# Side-chain swaps in a minibinder against GlvR

The target is GlvR, a helix-turn-helix transcriptional regulator from Thomasclavelia ramosa, and the sequence used may represent one domain of it.

Target sequence: MLINQLDDEIIKNLSQSELYILHYVYDHPDEVIDMSIQELAKAVAFSSATILRFCKKLNFSGFAEFKFALKQQNKEIANLKKPISSMDSITSLYDDID

The site comprises I37, S48, A49, T50, L52, R53, K56 and A64 in the target's helices, with S47, S61 and G62 in its loops. An 85-residue minibinder meets it through helices 1 and 2.

Starting binder: SERKIAAILEDTIESFQDAKEEMRELANGDYTGLGAKIENIEIELNSAVEGIKEMIAEIEAVEDEELKRRIIRRVRREFRERLLN

All structures and binding effects here are computed, and none is measured in a laboratory. Each candidate is made from, and compared with, the baseline, meaning the best design so far. Swaps always refer to the binder.

## 1. N40H

Binder N40, in helix 2, rests against target L52 and hydrogen-bonds to the backbone of target S61. When N40H is introduced, predicted binding declines sharply. The candidate has no reliable bound position. A rigid imidazole ring probably cannot reproduce the fit of the small amide.

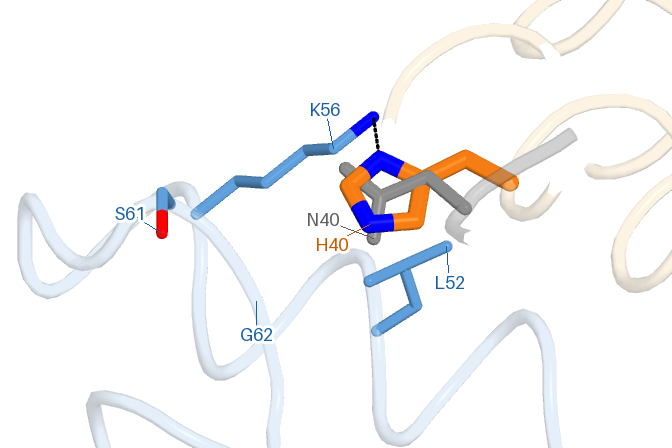
N40H near target L52, K56, S61 and G62, with the old side chain gray, the new one orange and target residues blue. Throughout, dashed lines are the polar contacts of just the one model drawn; the description keeps to bonds found in a majority of the models.

## 2. S15T

Binder S15, in helix 1, only grazes target A49 and R53. For the S15T candidate, the interface is predicted to bind better. T15 packs against A49 and hydrogen-bonds to R53. The added methyl likely fills a small gap while the hydroxyl remains available for bonding. S15T enters the baseline.

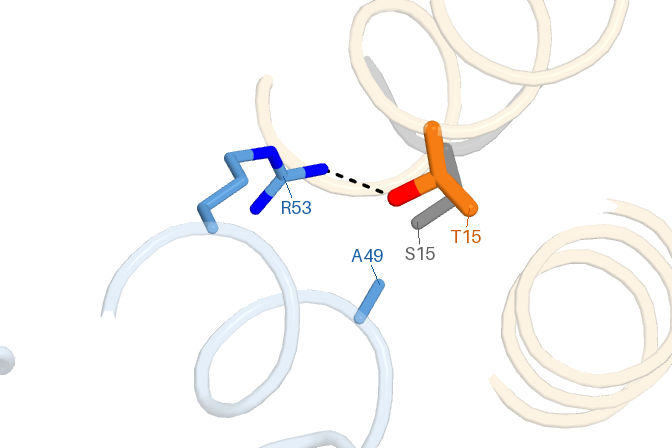
S15T beside target A49 and R53.

## 3. E22D and I43M

Binder E22, in helix 1, forms a salt bridge with target K56, while I43, in helix 2, contacts target I37, S48 and L52. The pair amounts to a large downgrade in predicted binding, with no dependable docking. Aspartate may fall short of K56, or flexible methionine may fit less snugly than isoleucine; the two effects are not separated.

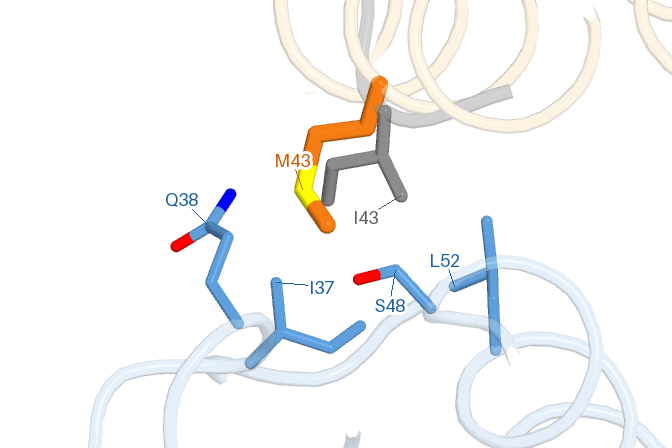
I43M overlaid on the baseline pose, with target I37, Q38, S48 and L52.

## 4. D11G and D18G

Both helix 1 aspartates form salt bridges with target R53, and D11 also hydrogen-bonds to target S47, T50 and R53. The model suggests that these swaps leave affinity far lower than before. No convincing complex emerges. The glycines remove two negative charges facing R53 and may also loosen the helix.

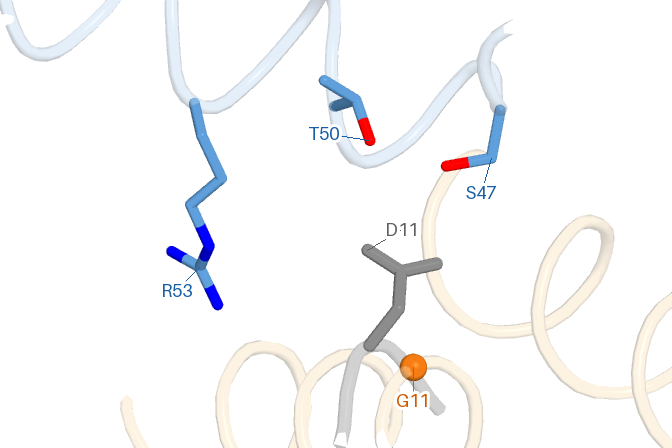
D11G with target S47, T50 and R53.

## 5. T12I and D18E

In helix 1, binder T12 has no lasting target contact, and D18 pairs with target R53. This candidate's computed binding is stronger than the baseline's. E18 keeps the salt bridge and also lies against R53, while binder S47 gains packing on target S48. Glutamate's extra methylene is a plausible cause, although I12, still away from the target, could help indirectly. Both swaps are carried forward.

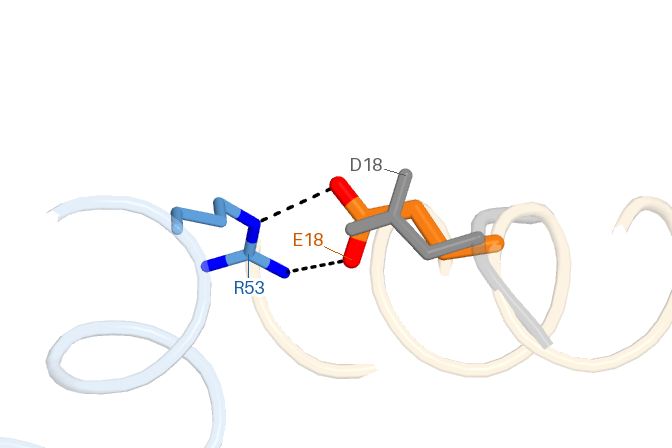
D18E beside target R53.

## 6. D11E and E44V

Binder D11 bonds to target S47 and R53; E44, in helix 2, lies against target L52 and forms a salt bridge with K56. With both swaps in place, predicted binding is much weaker than for the baseline.

E11 keeps the salt bridge but loses the hydrogen bond, and V44 scarcely reaches L52. Packing also disappears between binder T15 and target A49, and between binder S47 and target S48. Valine cannot pair with K56, which probably accounts for part of the decline.

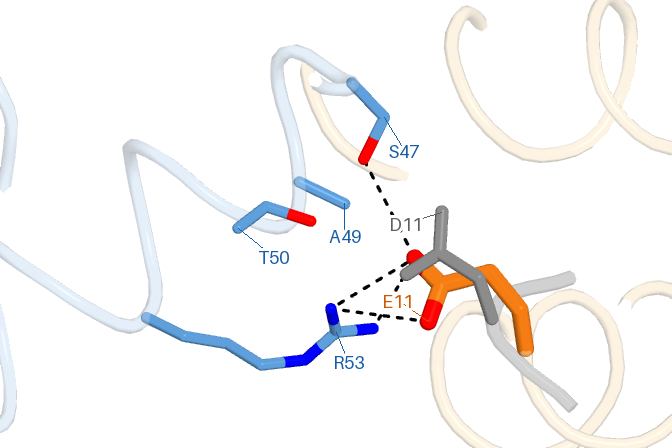
D11E with target S47, A49, T50 and R53.

## 7. E14Q and S47Q

Binder E14, in helix 1, brushes target R53. Binder S47, in helix 2, sits against target S48 and A49 and hydrogen-bonds to their backbone. When both become glutamine, predicted binding falls steeply, and placement on the target is uncertain. Serine's close approach to the backbone suggests little room for Q47, though this pair does not isolate it.

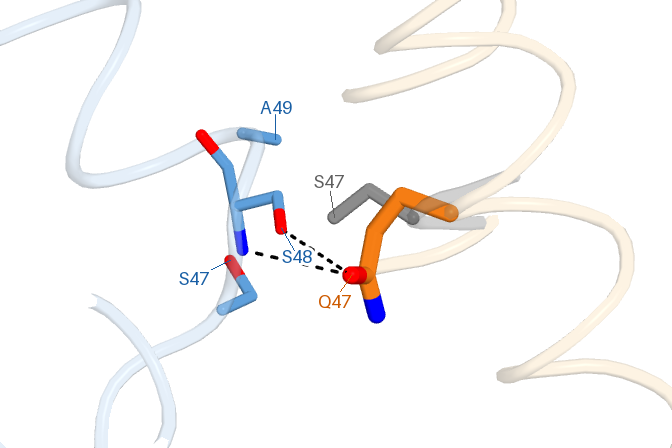
Binder S47Q with target S47, S48 and A49.

## 8. E39D and E44V

In helix 2, binder E39 makes marginal contact with target A64, while E44 engages target L52 and K56. For this candidate, the interface is expected to bind far worse. D39 has no persistent contact, and V44 again only skims L52. Both E44V candidates lose the K56 salt bridge and fare badly, which implicates that swap, although it never appears alone.

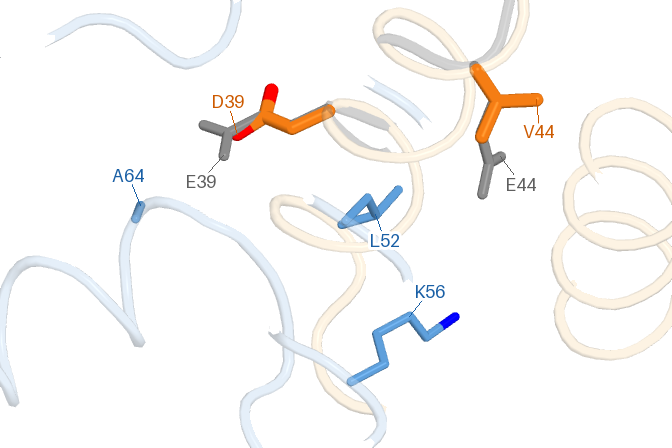
E44V and E39D with target L52, K56 and A64.

## 9. E18R and N40R

Binder E18 packs and pairs with target R53, and N40 contacts target L52 and the S61 backbone. Together the arginines are a major downgrade to modelled binding, leaving no trustworthy pose. R18 would put a positive charge beside R53, and R40 would add bulk and charge near target K56. Either could disrupt the interface.

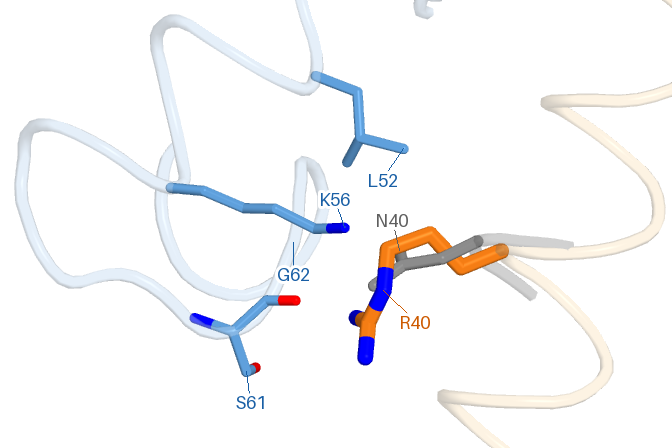
N40R superimposed on the baseline pose, with target L52, K56, S61 and G62.

## 10. S47I

Binder S47 nestles against target S48 and A49, bonding to their backbone. The model suggests that S47I leaves affinity much lower than before. It finds no settled binding arrangement. Isoleucine lacks the hydroxyl and adds branched bulk, so it probably both forfeits the hydrogen bonds and crowds the target.

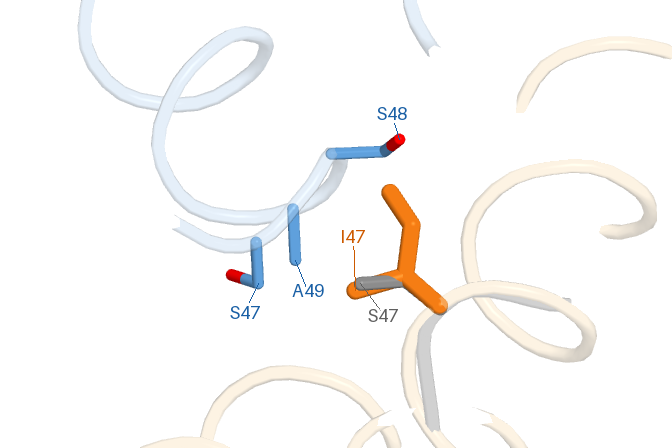
Binder S47I overlaid on the baseline pose, with target S47, S48 and A49.

## 11. D11E and A36V

Binder D11 bonds to target S47 and R53, while A36, in helix 2, lightly touches target S61. Binding of this candidate is predicted to be weaker than that of the baseline.

E11 retains the salt bridge but hydrogen-bonds to target T50 instead of S47. V36 packs on S61, and binder S47 loses its packing on target S48. That loss occurs in both D11E candidates, hinting that the longer acid shifts the fit, though neither tests it alone.

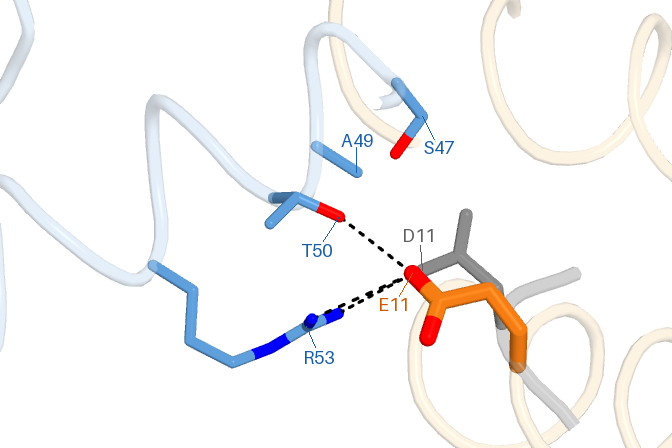
D11E near target S47, A49, T50 and R53.

## 12. E18R and I43L

Binder E18 pairs with target R53, and I43 sits among target I37, S48 and L52. With these swaps in place, computed binding is far weaker than for the baseline, and the complex is poorly defined. Repulsion between R18 and R53 is a likely contributor. Leucine's different branching may also matter, but its effect cannot be read separately.

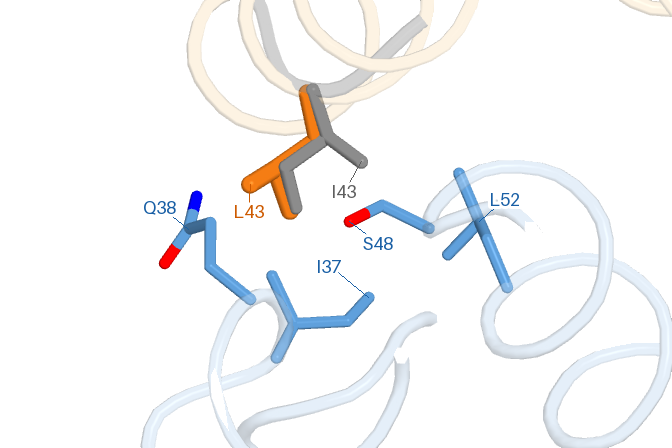
I43L placed on the baseline pose, with target I37, Q38, S48 and L52.

## 13. E22R and N40V

Binder E22 pairs with target K56, and N40 touches target L52 while bonding to the S61 backbone. When these swaps are introduced, predicted binding drops heavily. No credible pose remains. R22 would face a like charge, and valine's side chain cannot hydrogen-bond, so each swap plausibly removes a polar anchor.

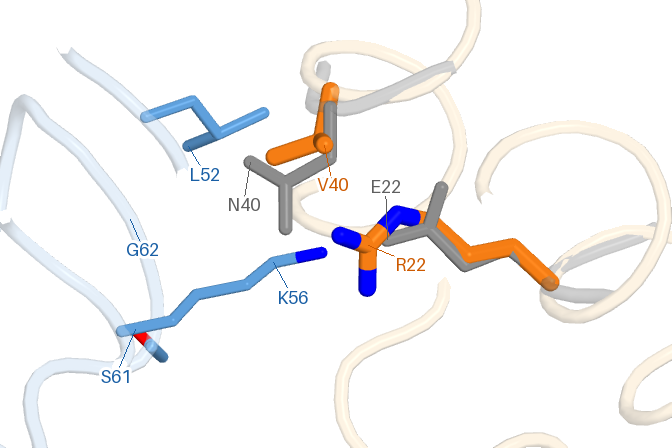
N40V and E22R overlaid on the baseline pose, with target L52, K56, S61 and G62.

## 14. E14Y

Binder E14 has only a glancing contact with target R53 in the baseline. For the E14Y candidate, the interface is predicted to bind worse. Y14 packs on R53, but binder S47 no longer packs on target S48. The large ring may gain its contact at the expense of the fit elsewhere.

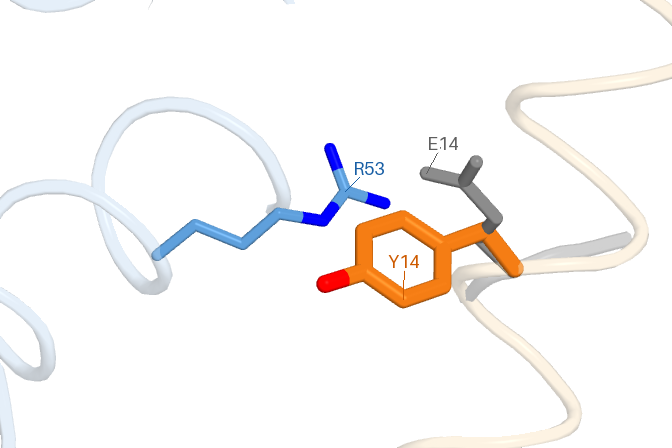
E14Y beside target R53.

## 15. S47F

Binder S47 holds the backbone of target S48 and A49 at close range. S47F is a severe downgrade to expected binding, and the candidate does not dock reliably. Like glutamine and isoleucine, phenylalanine is larger than serine, which supports the inference that space here is tight.

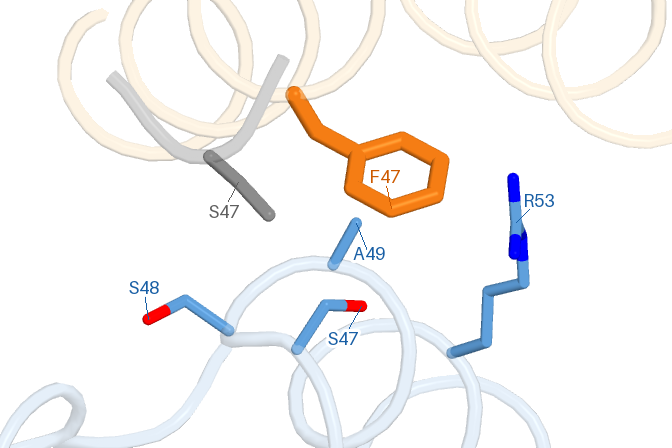
Binder S47F with target S47, S48, A49 and R53.

## 16. E14Q and G33K

Binder E14 grazes target R53, and G33, in a loop, makes no consistent target contact. The model suggests that this pair leaves affinity higher than before. Q14 packs on R53 and K33 on target S61, so both swaps join the baseline.

Neither can take sole credit. Tyrosine at 14 also packed on R53 without benefit, so that contact alone does not explain the gain. The result does point to S47Q as the likelier liability in candidate 7.

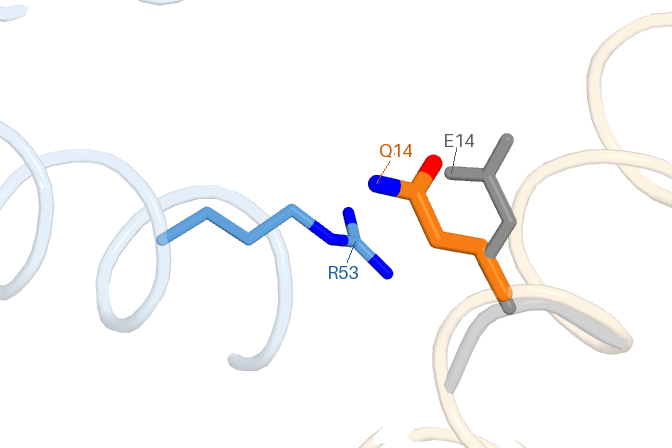
E14Q beside target R53.

## 17. E39K and S47I

Binder E39 just reaches target A64, while binder S47 now packs on target S48 and A49 and bonds to the A49 backbone. This candidate's predicted binding is much weaker than the baseline's, with no well-defined placement. S47I alone had a similar outcome and probably suffices here, leaving the effect of E39K unknown.

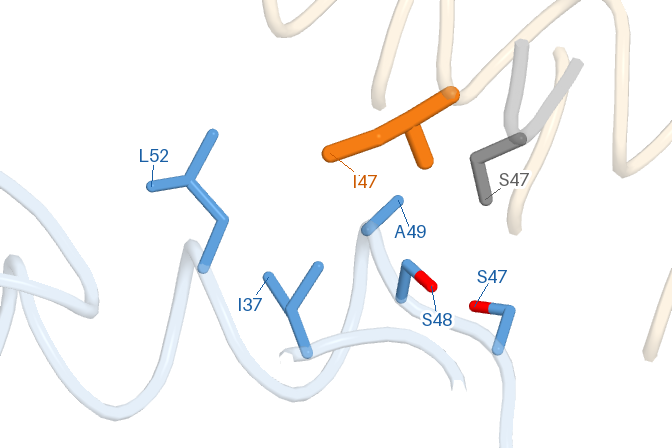
Binder S47I with target I37, S47, S48, A49 and L52.

## 18. T15L

Binder T15 packs against target A49 and hydrogen-bonds to R53. With T15L in place, modelled binding is far weaker than for the baseline. The bound arrangement becomes uncertain. Leucine has no hydroxyl and is probably too large for a space that suits threonine better than serine.

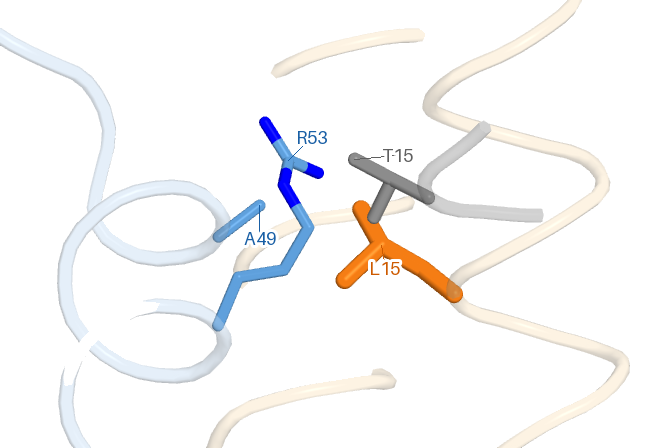
T15L beside target A49 and R53.

## The final design

The best design is candidate 16, which carries T12I, E14Q, S15T, D18E and G33K. It is predicted to bind far better than the starting design, and its interface is modelled with confidence.

Final binder: SERKIAAILEDIIQTFQEAKEEMRELANGDYTKLGAKIENIEIELNSAVEGIKEMIAEIEAVEDEELKRRIIRRVRREFRERLLN

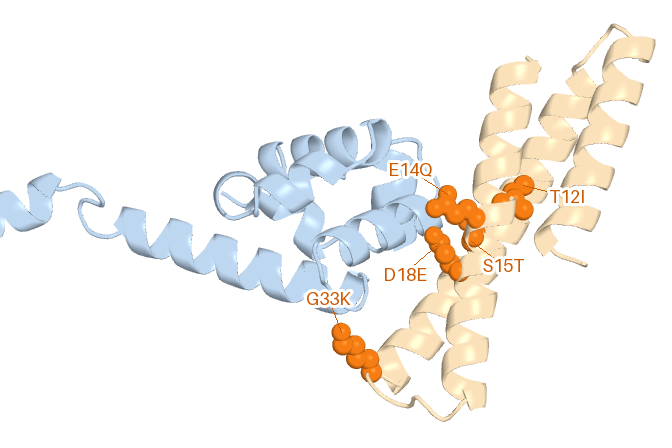
The final complex, with the target pale blue, the binder pale orange and side chains that differ from the start shown as orange spheres.

## What the target wants from a binder

The predictions favor acidic side chains facing the target's two basic residues: binder D11 and E18 for R53, and E22 and E44 for K56. Binder T15 suits the space beside target A49 and R53, offering both a methyl and a hydroxyl. Binder Q14 and K33 add contacts with target R53 and S61, respectively, and are supported only as a pair.

On helix 2, the predictions favor compact polar residues against the target backbone, with binder N40 at target S61 and binder S47 at target S48 and A49. Between them, I43 supplies hydrophobic packing on target I37 and L52, though its replacements appear only alongside other swaps.

The changes to avoid are enlarging binder S47, replacing N40, and placing leucine at 15 or tyrosine at 14. Paired swaps also argue against removing or reversing the charges at 11, 18, 22 and 44, lengthening D11 or shortening E22.